The target is an N-acetyltransferase domain-containing protein from Bacillales, possibly a single domain of it: MQYQLYEGMPPEDVIEQIMNLYETIFQTSSENIRNKMQKVDRLLVLVALDNGKVVGFKLGYEQGANEFYSCIGGVDSAYRRQGIGSTLMTMQHDTG

The starting binder is an antibody Fv: VH: EVQLVQSGPELKKPGASVKVSCKASGYTFTKYAINWVRQAPGQGLEWMGWINIPIDEITYADDFKGRFVFSLDTSVSTAYLQISSLKAEDTAVYYCERGGTHSNWGQGTLVTVSS VL: DIQVTQSPSSLSASVGDRVTITCITSTDLFGNINWYQQKPGKVPKLLISGASTLQPGVPSRFSGSGSGTDFTLTISSLQPEDVATYYCLQIFKLPRTFGQGTKVEIK

Predicted structure:
């Protein structure tokens, strides 16, 4: 399992995978979250990768006087119980 | 042509059980969640919960943990809501709704619980 | 759970009036709120998704706006067929939460 941090907008293929996973997990359009990612000052995107496949993600951003906000995250159900969710959460805290 | 067709109205006595069906057609059943929504007579809409089929997860809102059970039969593209130990306050219309980026509603199933 | 406070609970207006309905939430939704119309005796119908996206077939007199925790449904010129109860639904986190509803009537 490989973990990748992006400081800013990820490559398009990574974004599309995150958005597809988001829509599956949350059963709603990813359009508003994607638009928010483009507008924040310091976007932080964490992904978990299995051979280039995004299987987990965690989104965060900085707002105002160095305040960091965790927005949303998710893990592919086929990859649950492997500690991916807690690993992404720990990495976000260490980066923020 | 996405359709959600629910089973017909039910008249039940307190303490009985009921099972409402919601048969889906016109889309890949296993690609989207099924929401359940309650509306008591003259009242607003309540989100009861969902079965998120793609990720095999069920969520119940707090007021619906216990006597309310969601289930599926994917071989016939049908979702079910079962209510046990029926009470008079369970009298309502129960809707199923397809999840995803589009909204499609079943026609509703009136469950009446009366002595 | 995310609290959703919808106001007013009811209103009565004349044909042609501008009508506004608001939902205020306990946390930022990032625009993840839907608006539904339920005409008397009918099933609910999605009017607006994601705060502002008008659904196909919905008249252009309906619009949605807002951000953060404050969201508004507007009917620019109320028509007789708009008599209904309107609901917002936050779709950002589980459990999803409906507003209490706003019953709109013609004077």

The site centres on the target's stretch from Tyr22 to Lys36, where a loop of Gln27, Thr28 and Ser29 links helical segments. Strand residues Tyr61, Cys71 and Ile72 and loop residues Ser77 and Arg80 also take part. Numbering is sequential along each chain; binder residues carry VH or VL, and all others are the target's. Nothing here is measured: the structures are modelled, and each effect comes from comparing predicted interfaces.

## Step 1: VH Gly99

Q: VH Gly99, in CDR-H3, only grazes Gln27. What does VH p.Gly99Ser do?

A: The predicted effect is positive, and this becomes the working design. The serine hydrogen-bonds to Gln27, while VL gains contacts with Thr28 and target Asn32 and a few VH contacts go. A small hydroxyl plausibly suits the glutamine amide, though the wider adjustment may matter as much.

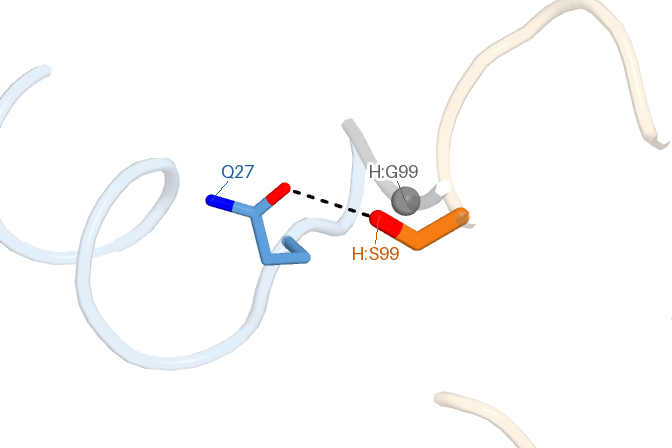
VH p.Gly99Ser beside Gln27, with the old side chain gray, the new one orange and target residues blue. Each close-up shows one of several predicted models, with close polar atoms joined by dashes; a bond that most other predictions lack is treated as absent in the text.

## Step 2: VH Glu57 and VL Arg96

Q: VH Glu57 lies against Ser77 and forms a salt bridge with Arg80. VL Arg96, in CDR-L3, hydrogen-bonds to Thr28 and the backbone of Phe26 and Gln27. What follows from VH p.Glu57Asn + VL p.Arg96Ser?

A: A large negative effect is predicted. The variant cannot be placed reliably on the target. Removing two charged anchors is the likely cause, but their shares cannot be separated here.

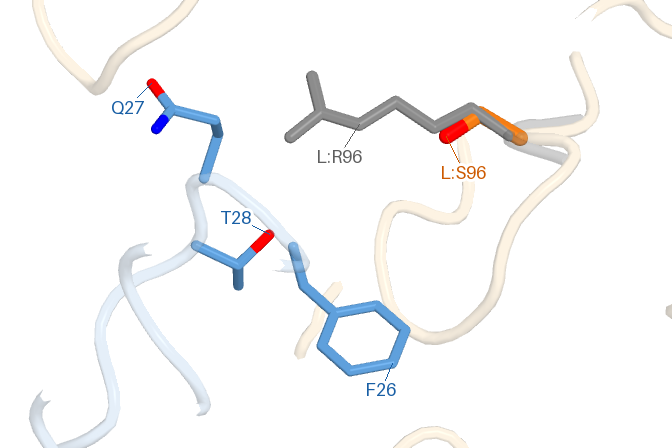
VL p.Arg96Ser near Phe26, Gln27 and Thr28, with the variant laid onto the earlier design's pose.

## Step 3: VL Phe30 and Phe92

Q: VL Phe30 rests against Lys36, Tyr61 and Cys71, and VL Phe92 against Ile33, Cys71 and Ile72. Their backbones bond to target Asn32 and Tyr22, respectively. How does VL p.Phe30Leu + VL p.Phe92His fare?

A: The predicted effect is about neutral, and neither change is kept. Leucine covers Ile33, Lys36 and Cys71, while histidine makes only glancing contacts. Retained hydrophobic packing and a new bond from VL Asn32 to Tyr22 may offset the losses.

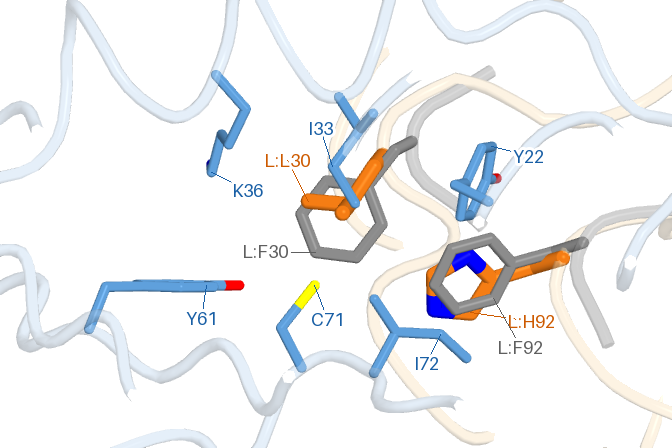
VL p.Phe30Leu + VL p.Phe92His among Tyr22, Ile33, Lys36, Tyr61, Cys71 and Ile72.

## Step 4: VL Arg96

Q: VL Arg96 bonds to Phe26, Gln27 and Thr28. What happens with VL p.Arg96Lys, which keeps the charge?

A: The predicted effect is strongly negative. Lysine finds no stable partner, and neighbouring VL contacts with Thr28 disappear. Charge alone seems insufficient: arginine's flat guanidinium can donate hydrogen bonds across a span that a single amine cannot cover.

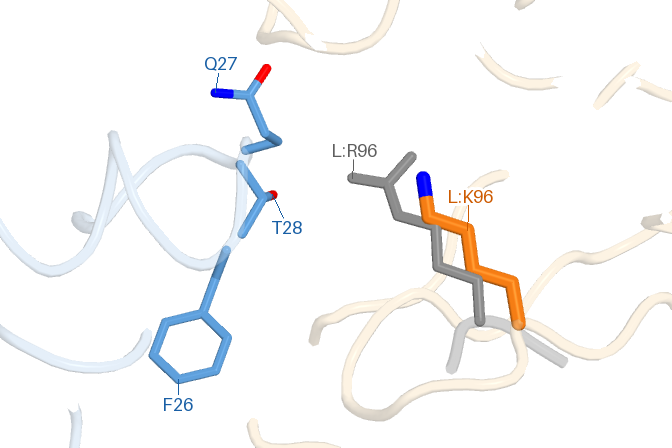
VL p.Arg96Lys beside Phe26, Gln27 and Thr28.

## Step 5: VL Gly50 and Phe92

Q: VL Gly50, in CDR-L2, brushes target Asn32. VL Phe92 contacts Ile33, Cys71 and Ile72, with a backbone bond to Tyr22. What comes of VL p.Gly50Glu + VL p.Phe92Val?

A: Both join the working design, as the predicted effect is positive. The glutamate only skims Ser29 and target Asn32, and valine keeps the Tyr22 and Ile72 contacts. Elsewhere, VL Asp28 gains a salt bridge with Lys36 and a hydrogen bond to Tyr61, and VL Phe30 reaches Ile33. The smaller valine may let CDR-L1 settle closer, but neither change is tested alone.

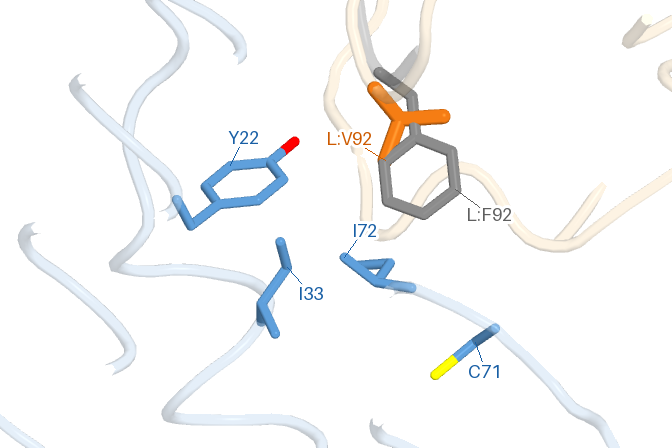
VL p.Phe92Val with Tyr22, Ile33, Cys71 and Ile72.

## Step 6: VH Pro54 and VL Arg96

Q: VH Pro54, in CDR-H2, hardly reaches Gln27, while VL Arg96 bonds to Phe26, Gln27 and Thr28. Where does VH p.Pro54Tyr + VL p.Arg96Pro lead?

A: It leads to a large negative predicted effect, with no dependable placement of the binder. Proline cannot donate the arginine's hydrogen bonds and may distort CDR-L3. The tyrosine's part is unknown.

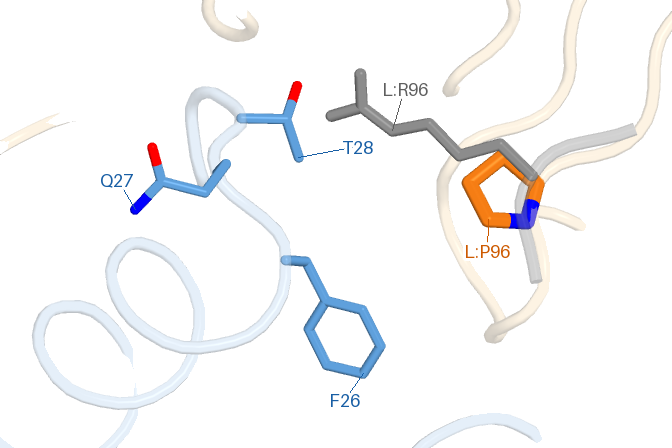
VL p.Arg96Pro near Phe26, Gln27 and Thr28.

## Step 7: VH Ile55

Q: VH Ile55, in CDR-H2, sits loosely by Thr24, Ile25 and Ser77. What should we expect of VH p.Ile55His?

A: The effect is predicted to be strongly negative. Yet histidine presses against Thr24, Ile25, Asp76 and Ser77 and hydrogen-bonds to the backbone of Val75 and Ser77, while VH Glu57 loses its Ser77 contact. These contacts do not explain the result, although burying a polar ring may carry a cost.

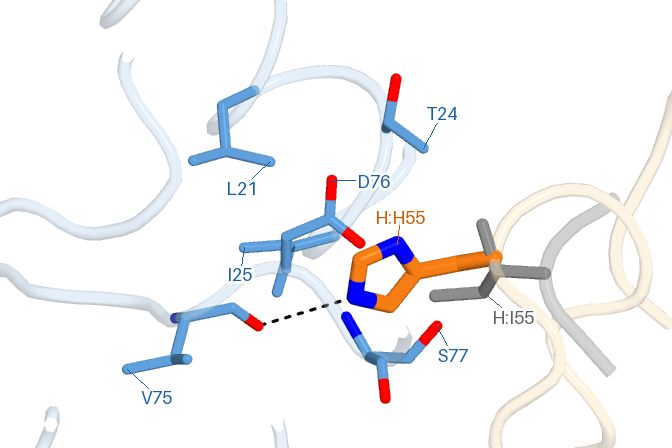
VH p.Ile55His among Leu21, Thr24, Ile25, Val75, Asp76 and Ser77.

## Step 8: VL Gly31

Q: VL Gly31, in CDR-L1, makes faint contact with target Asn32. How does the design respond to VL p.Gly31Asn?

A: The predicted effect is negative, and large. The binder shifts, leaving the asparagine just within reach of Met89. VH Trp50 loses Phe26 and VL Asp28 loses Tyr61. Glycine probably allows a close approach or a backbone shape that asparagine disturbs.

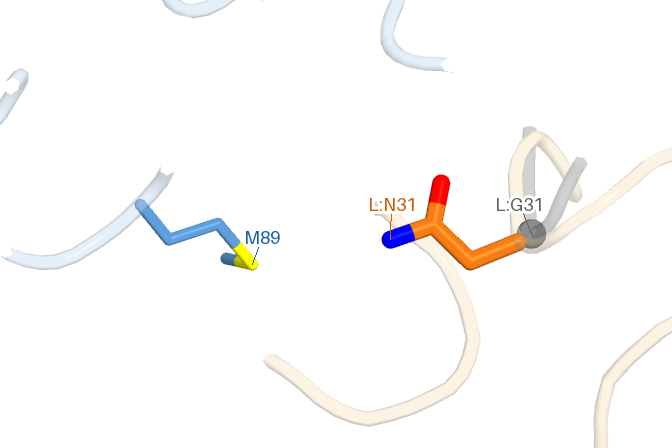
VL p.Gly31Asn near Met89, with the old binder laid onto the new pose.

## Step 9: VL Arg96

Q: VL Arg96 bonds to Thr28 and the backbone of Gln27 and the aromatic Phe26. What does the hydrophobic change VL p.Arg96Leu bring?

A: It brings a strongly negative predicted effect, and no trustworthy arrangement of the complex emerges. Leucine's side chain offers nothing to backbone carbonyls. Together with serine, lysine and proline, it suggests that this spot needs arginine's hydrogen-bonding geometry.

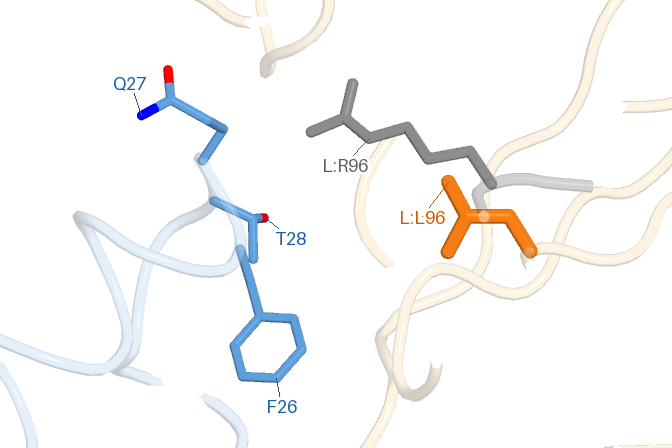
VL p.Arg96Leu beside Phe26, Gln27 and Thr28.

## Step 10: VL Ile91

Q: VL Ile91, in CDR-L3, leans on Thr28 and bonds to it through its backbone. What does trimming it with VL p.Ile91Val do?

A: The predicted effect is roughly neutral, so isoleucine stays. Valine still meets Thr28 but lacks the backbone bond, and VL Asn32 and VL Arg96 lose their Thr28 contacts. A new hydrogen bond from VL Glu50 to Ser29 may compensate.

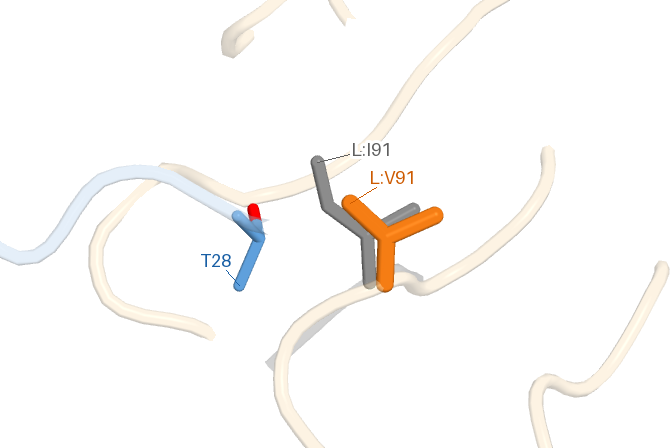
VL p.Ile91Val beside Thr28.

## Step 11: VH His102 and VL Lys93

Q: VH His102, in CDR-H3, has no lasting target contact. VL Lys93 lies against Ile72 and bonds to the Cys71 backbone. What results from VH p.His102Ser + VL p.Lys93Thr?

A: A positive effect is predicted, and both changes enter the working design. The serine also lacks a steady partner, threonine packs against Phe26, and VH Glu57 leaves Ser77. A short, branched side chain may suit the aromatic ring, but an indirect contribution from the serine is also possible.

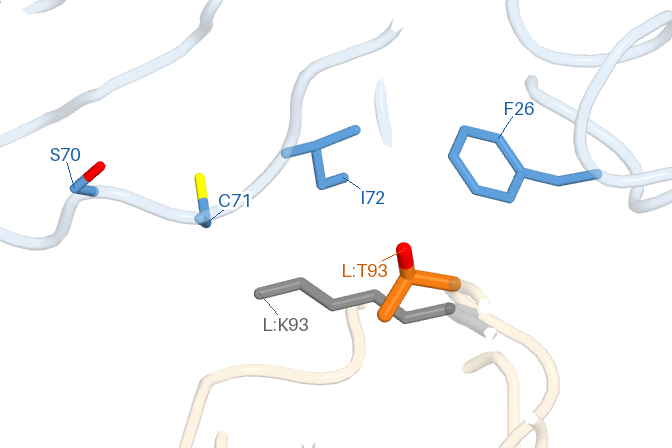
VL p.Lys93Thr with Phe26, Ser70, Cys71 and Ile72.

## Step 12: VH Glu57 and VL Leu94

Q: VH Glu57, in CDR-H2, pairs with Arg80, and VL Leu94, in CDR-L3, rests on Phe26. How does VH p.Glu57Thr + VL p.Leu94Lys turn out?

A: Its predicted effect is strongly negative, and the binder's position becomes uncertain. Threonine cannot form the salt bridge, and lysine puts a charge where a hydrophobic contact was. Either or both could be responsible.

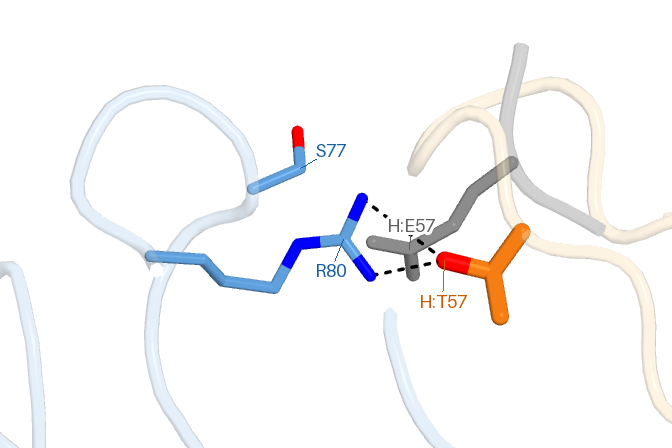
VH p.Glu57Thr near Ser77 and Arg80.

## Step 13: The same pair

Q: With VH Glu57 still facing Arg80 and VL Leu94 on Phe26, what about VH p.Glu57Asp + VL p.Leu94Ile?

A: The predicted effect is close to neutral, and the working design stands. Aspartate keeps the salt bridge and isoleucine keeps the Phe26 contact. Chemical class seems to matter more than exact shape at these positions.

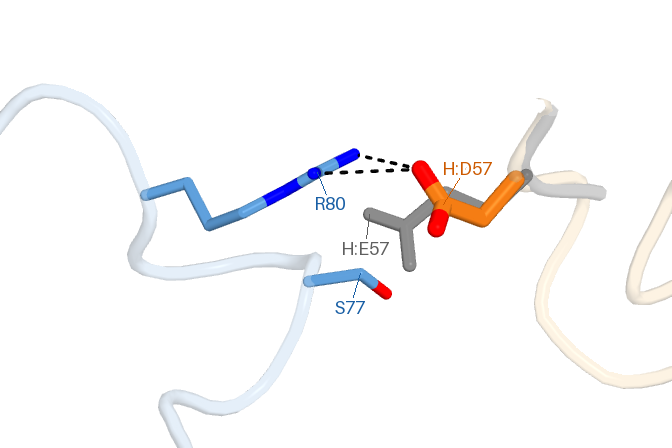
VH p.Glu57Asp near Ser77 and Arg80.

## Step 14: VH Tyr32

Q: VH Tyr32, in CDR-H1, only brushes Gln27. What does VH p.Tyr32Gln do?

A: An essentially neutral effect is predicted, and tyrosine is retained. Glutamine is just as peripheral. VH Ala33 and VH Ser99 lose contacts with Gln27, while VH Asn52 gains packing on Gln27 and VH Ile55 on Thr24, perhaps an even trade.

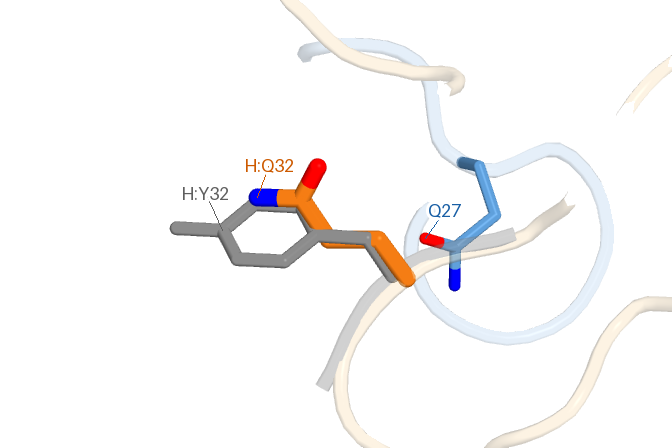
VH p.Tyr32Gln beside Gln27.

## Step 15: VL Val92 and Thr93

Q: The backbone of VL Val92 bonds to Tyr22, and VL Thr93 contacts Phe26. What follows from VL p.Val92His + VL p.Thr93Lys?

A: The predicted effect is negative. Histidine bonds to Tyr22 and the Cys71 backbone, and both new residues lie against Ile72, which VL Phe30 no longer touches. Giving up that packing and threonine's Phe26 contact may outweigh the gains. The same histidine and lysine coexist in the neutral step 3, so the comparison probably reflects what the working design has since acquired.

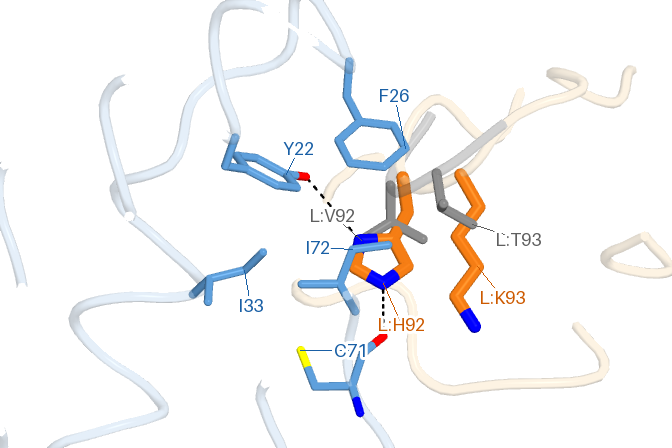
VL p.Val92His + VL p.Thr93Lys among Tyr22, Phe26, Ile33, Cys71 and Ile72.

## Step 16: VL Asp28 and Ile91

Q: VL Asp28, in CDR-L1, pairs with Lys36 and bonds to Tyr61, while VL Ile91 holds Thr28. How does VL p.Asp28Ser + VL p.Ile91Tyr fare?

A: The pair has a large negative predicted effect. Serine bonds to Tyr61 and Gln63 but cannot form the salt bridge. Tyrosine stays against Thr28 as other contacts there lapse. Similar Thr28 losses are tolerated in step 10, which points toward the missing charge or the tyrosine's bulk.

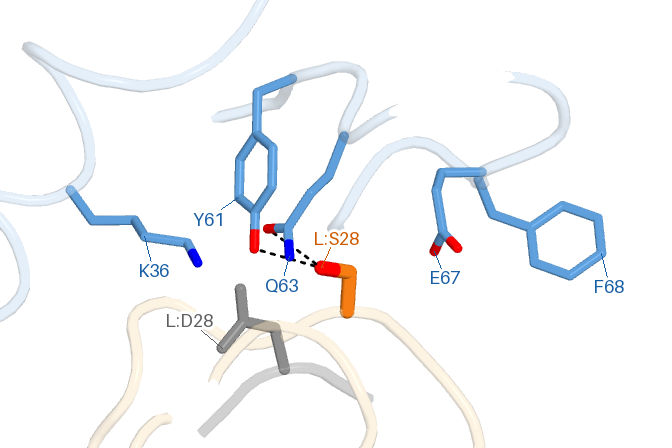
VL p.Asp28Ser with Lys36, Tyr61, Gln63, Glu67 and Phe68.

## Step 17: VL Asp28

Q: VL Asp28 engages Lys36 and Tyr61. What does VL p.Asp28Gly do on its own?

A: The predicted effect is strongly negative. Glycine merely skims Tyr61, Tyr69 and Cys71, and VL Phe30 lets go of target Asn32. Both replacements at this position lack the Lys36 salt bridge, suggesting that the carboxylate anchors CDR-L1.

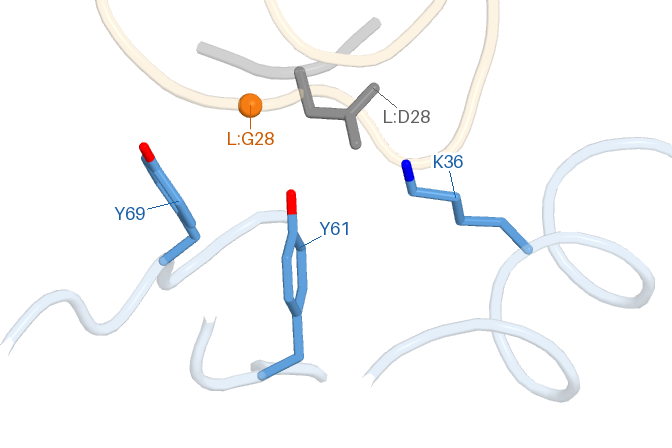
VL p.Asp28Gly near Lys36, Tyr61 and Tyr69.

## What the target wants

The best design carries VH p.Gly99Ser + VH p.His102Ser + VL p.Gly50Glu + VL p.Phe92Val + VL p.Lys93Thr, from steps 1, 5 and 11. Relative to the start, the predicted effect is strongly positive, and the interface is modelled with confidence.

Its sequence is: VH: EVQLVQSGPELKKPGASVKVSCKASGYTFTKYAINWVRQAPGQGLEWMGWINIPIDEITYADDFKGRFVFSLDTSVSTAYLQISSLKAEDTAVYYCERSGTSSNWGQGTLVTVSS VL: DIQVTQSPSSLSASVGDRVTITCITSTDLFGNINWYQQKPGKVPKLLISEASTLQPGVPSRFSGSGSGTDFTLTISSLQPEDVATYYCLQIVTLPRTFGQGTKVEIK

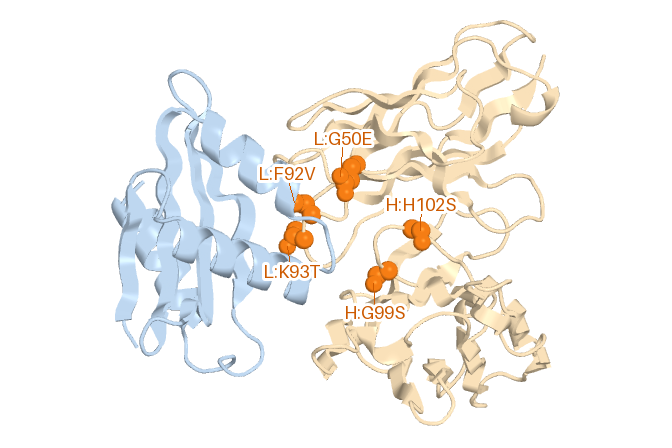
The whole final complex, with the target pale blue, the binder pale orange and side chains that differ from the start as orange spheres.

The predictions favor arginine at VL 96, bonding to the backbone of Phe26 and Gln27, and a small hydroxyl at VH 99 beside Gln27. They favor acidic residues facing the target's basic ones: aspartate at VL 28 for Lys36 and, judging only from paired changes, glutamate or aspartate at VH 57 for Arg80.

The favored interface surrounds Phe26 with VH Trp50, VL Thr93 and an aliphatic residue at VL 94. It places a large hydrophobic side chain at VL 30 against Ile33, Lys36 and Cys71, alongside a compact valine at VL 92. The predictions argue against replacing VL Arg96 even with lysine, removing either acid, or introducing asparagine at VL 31 or histidine at VH 55, however many contacts the new side chain appears to make.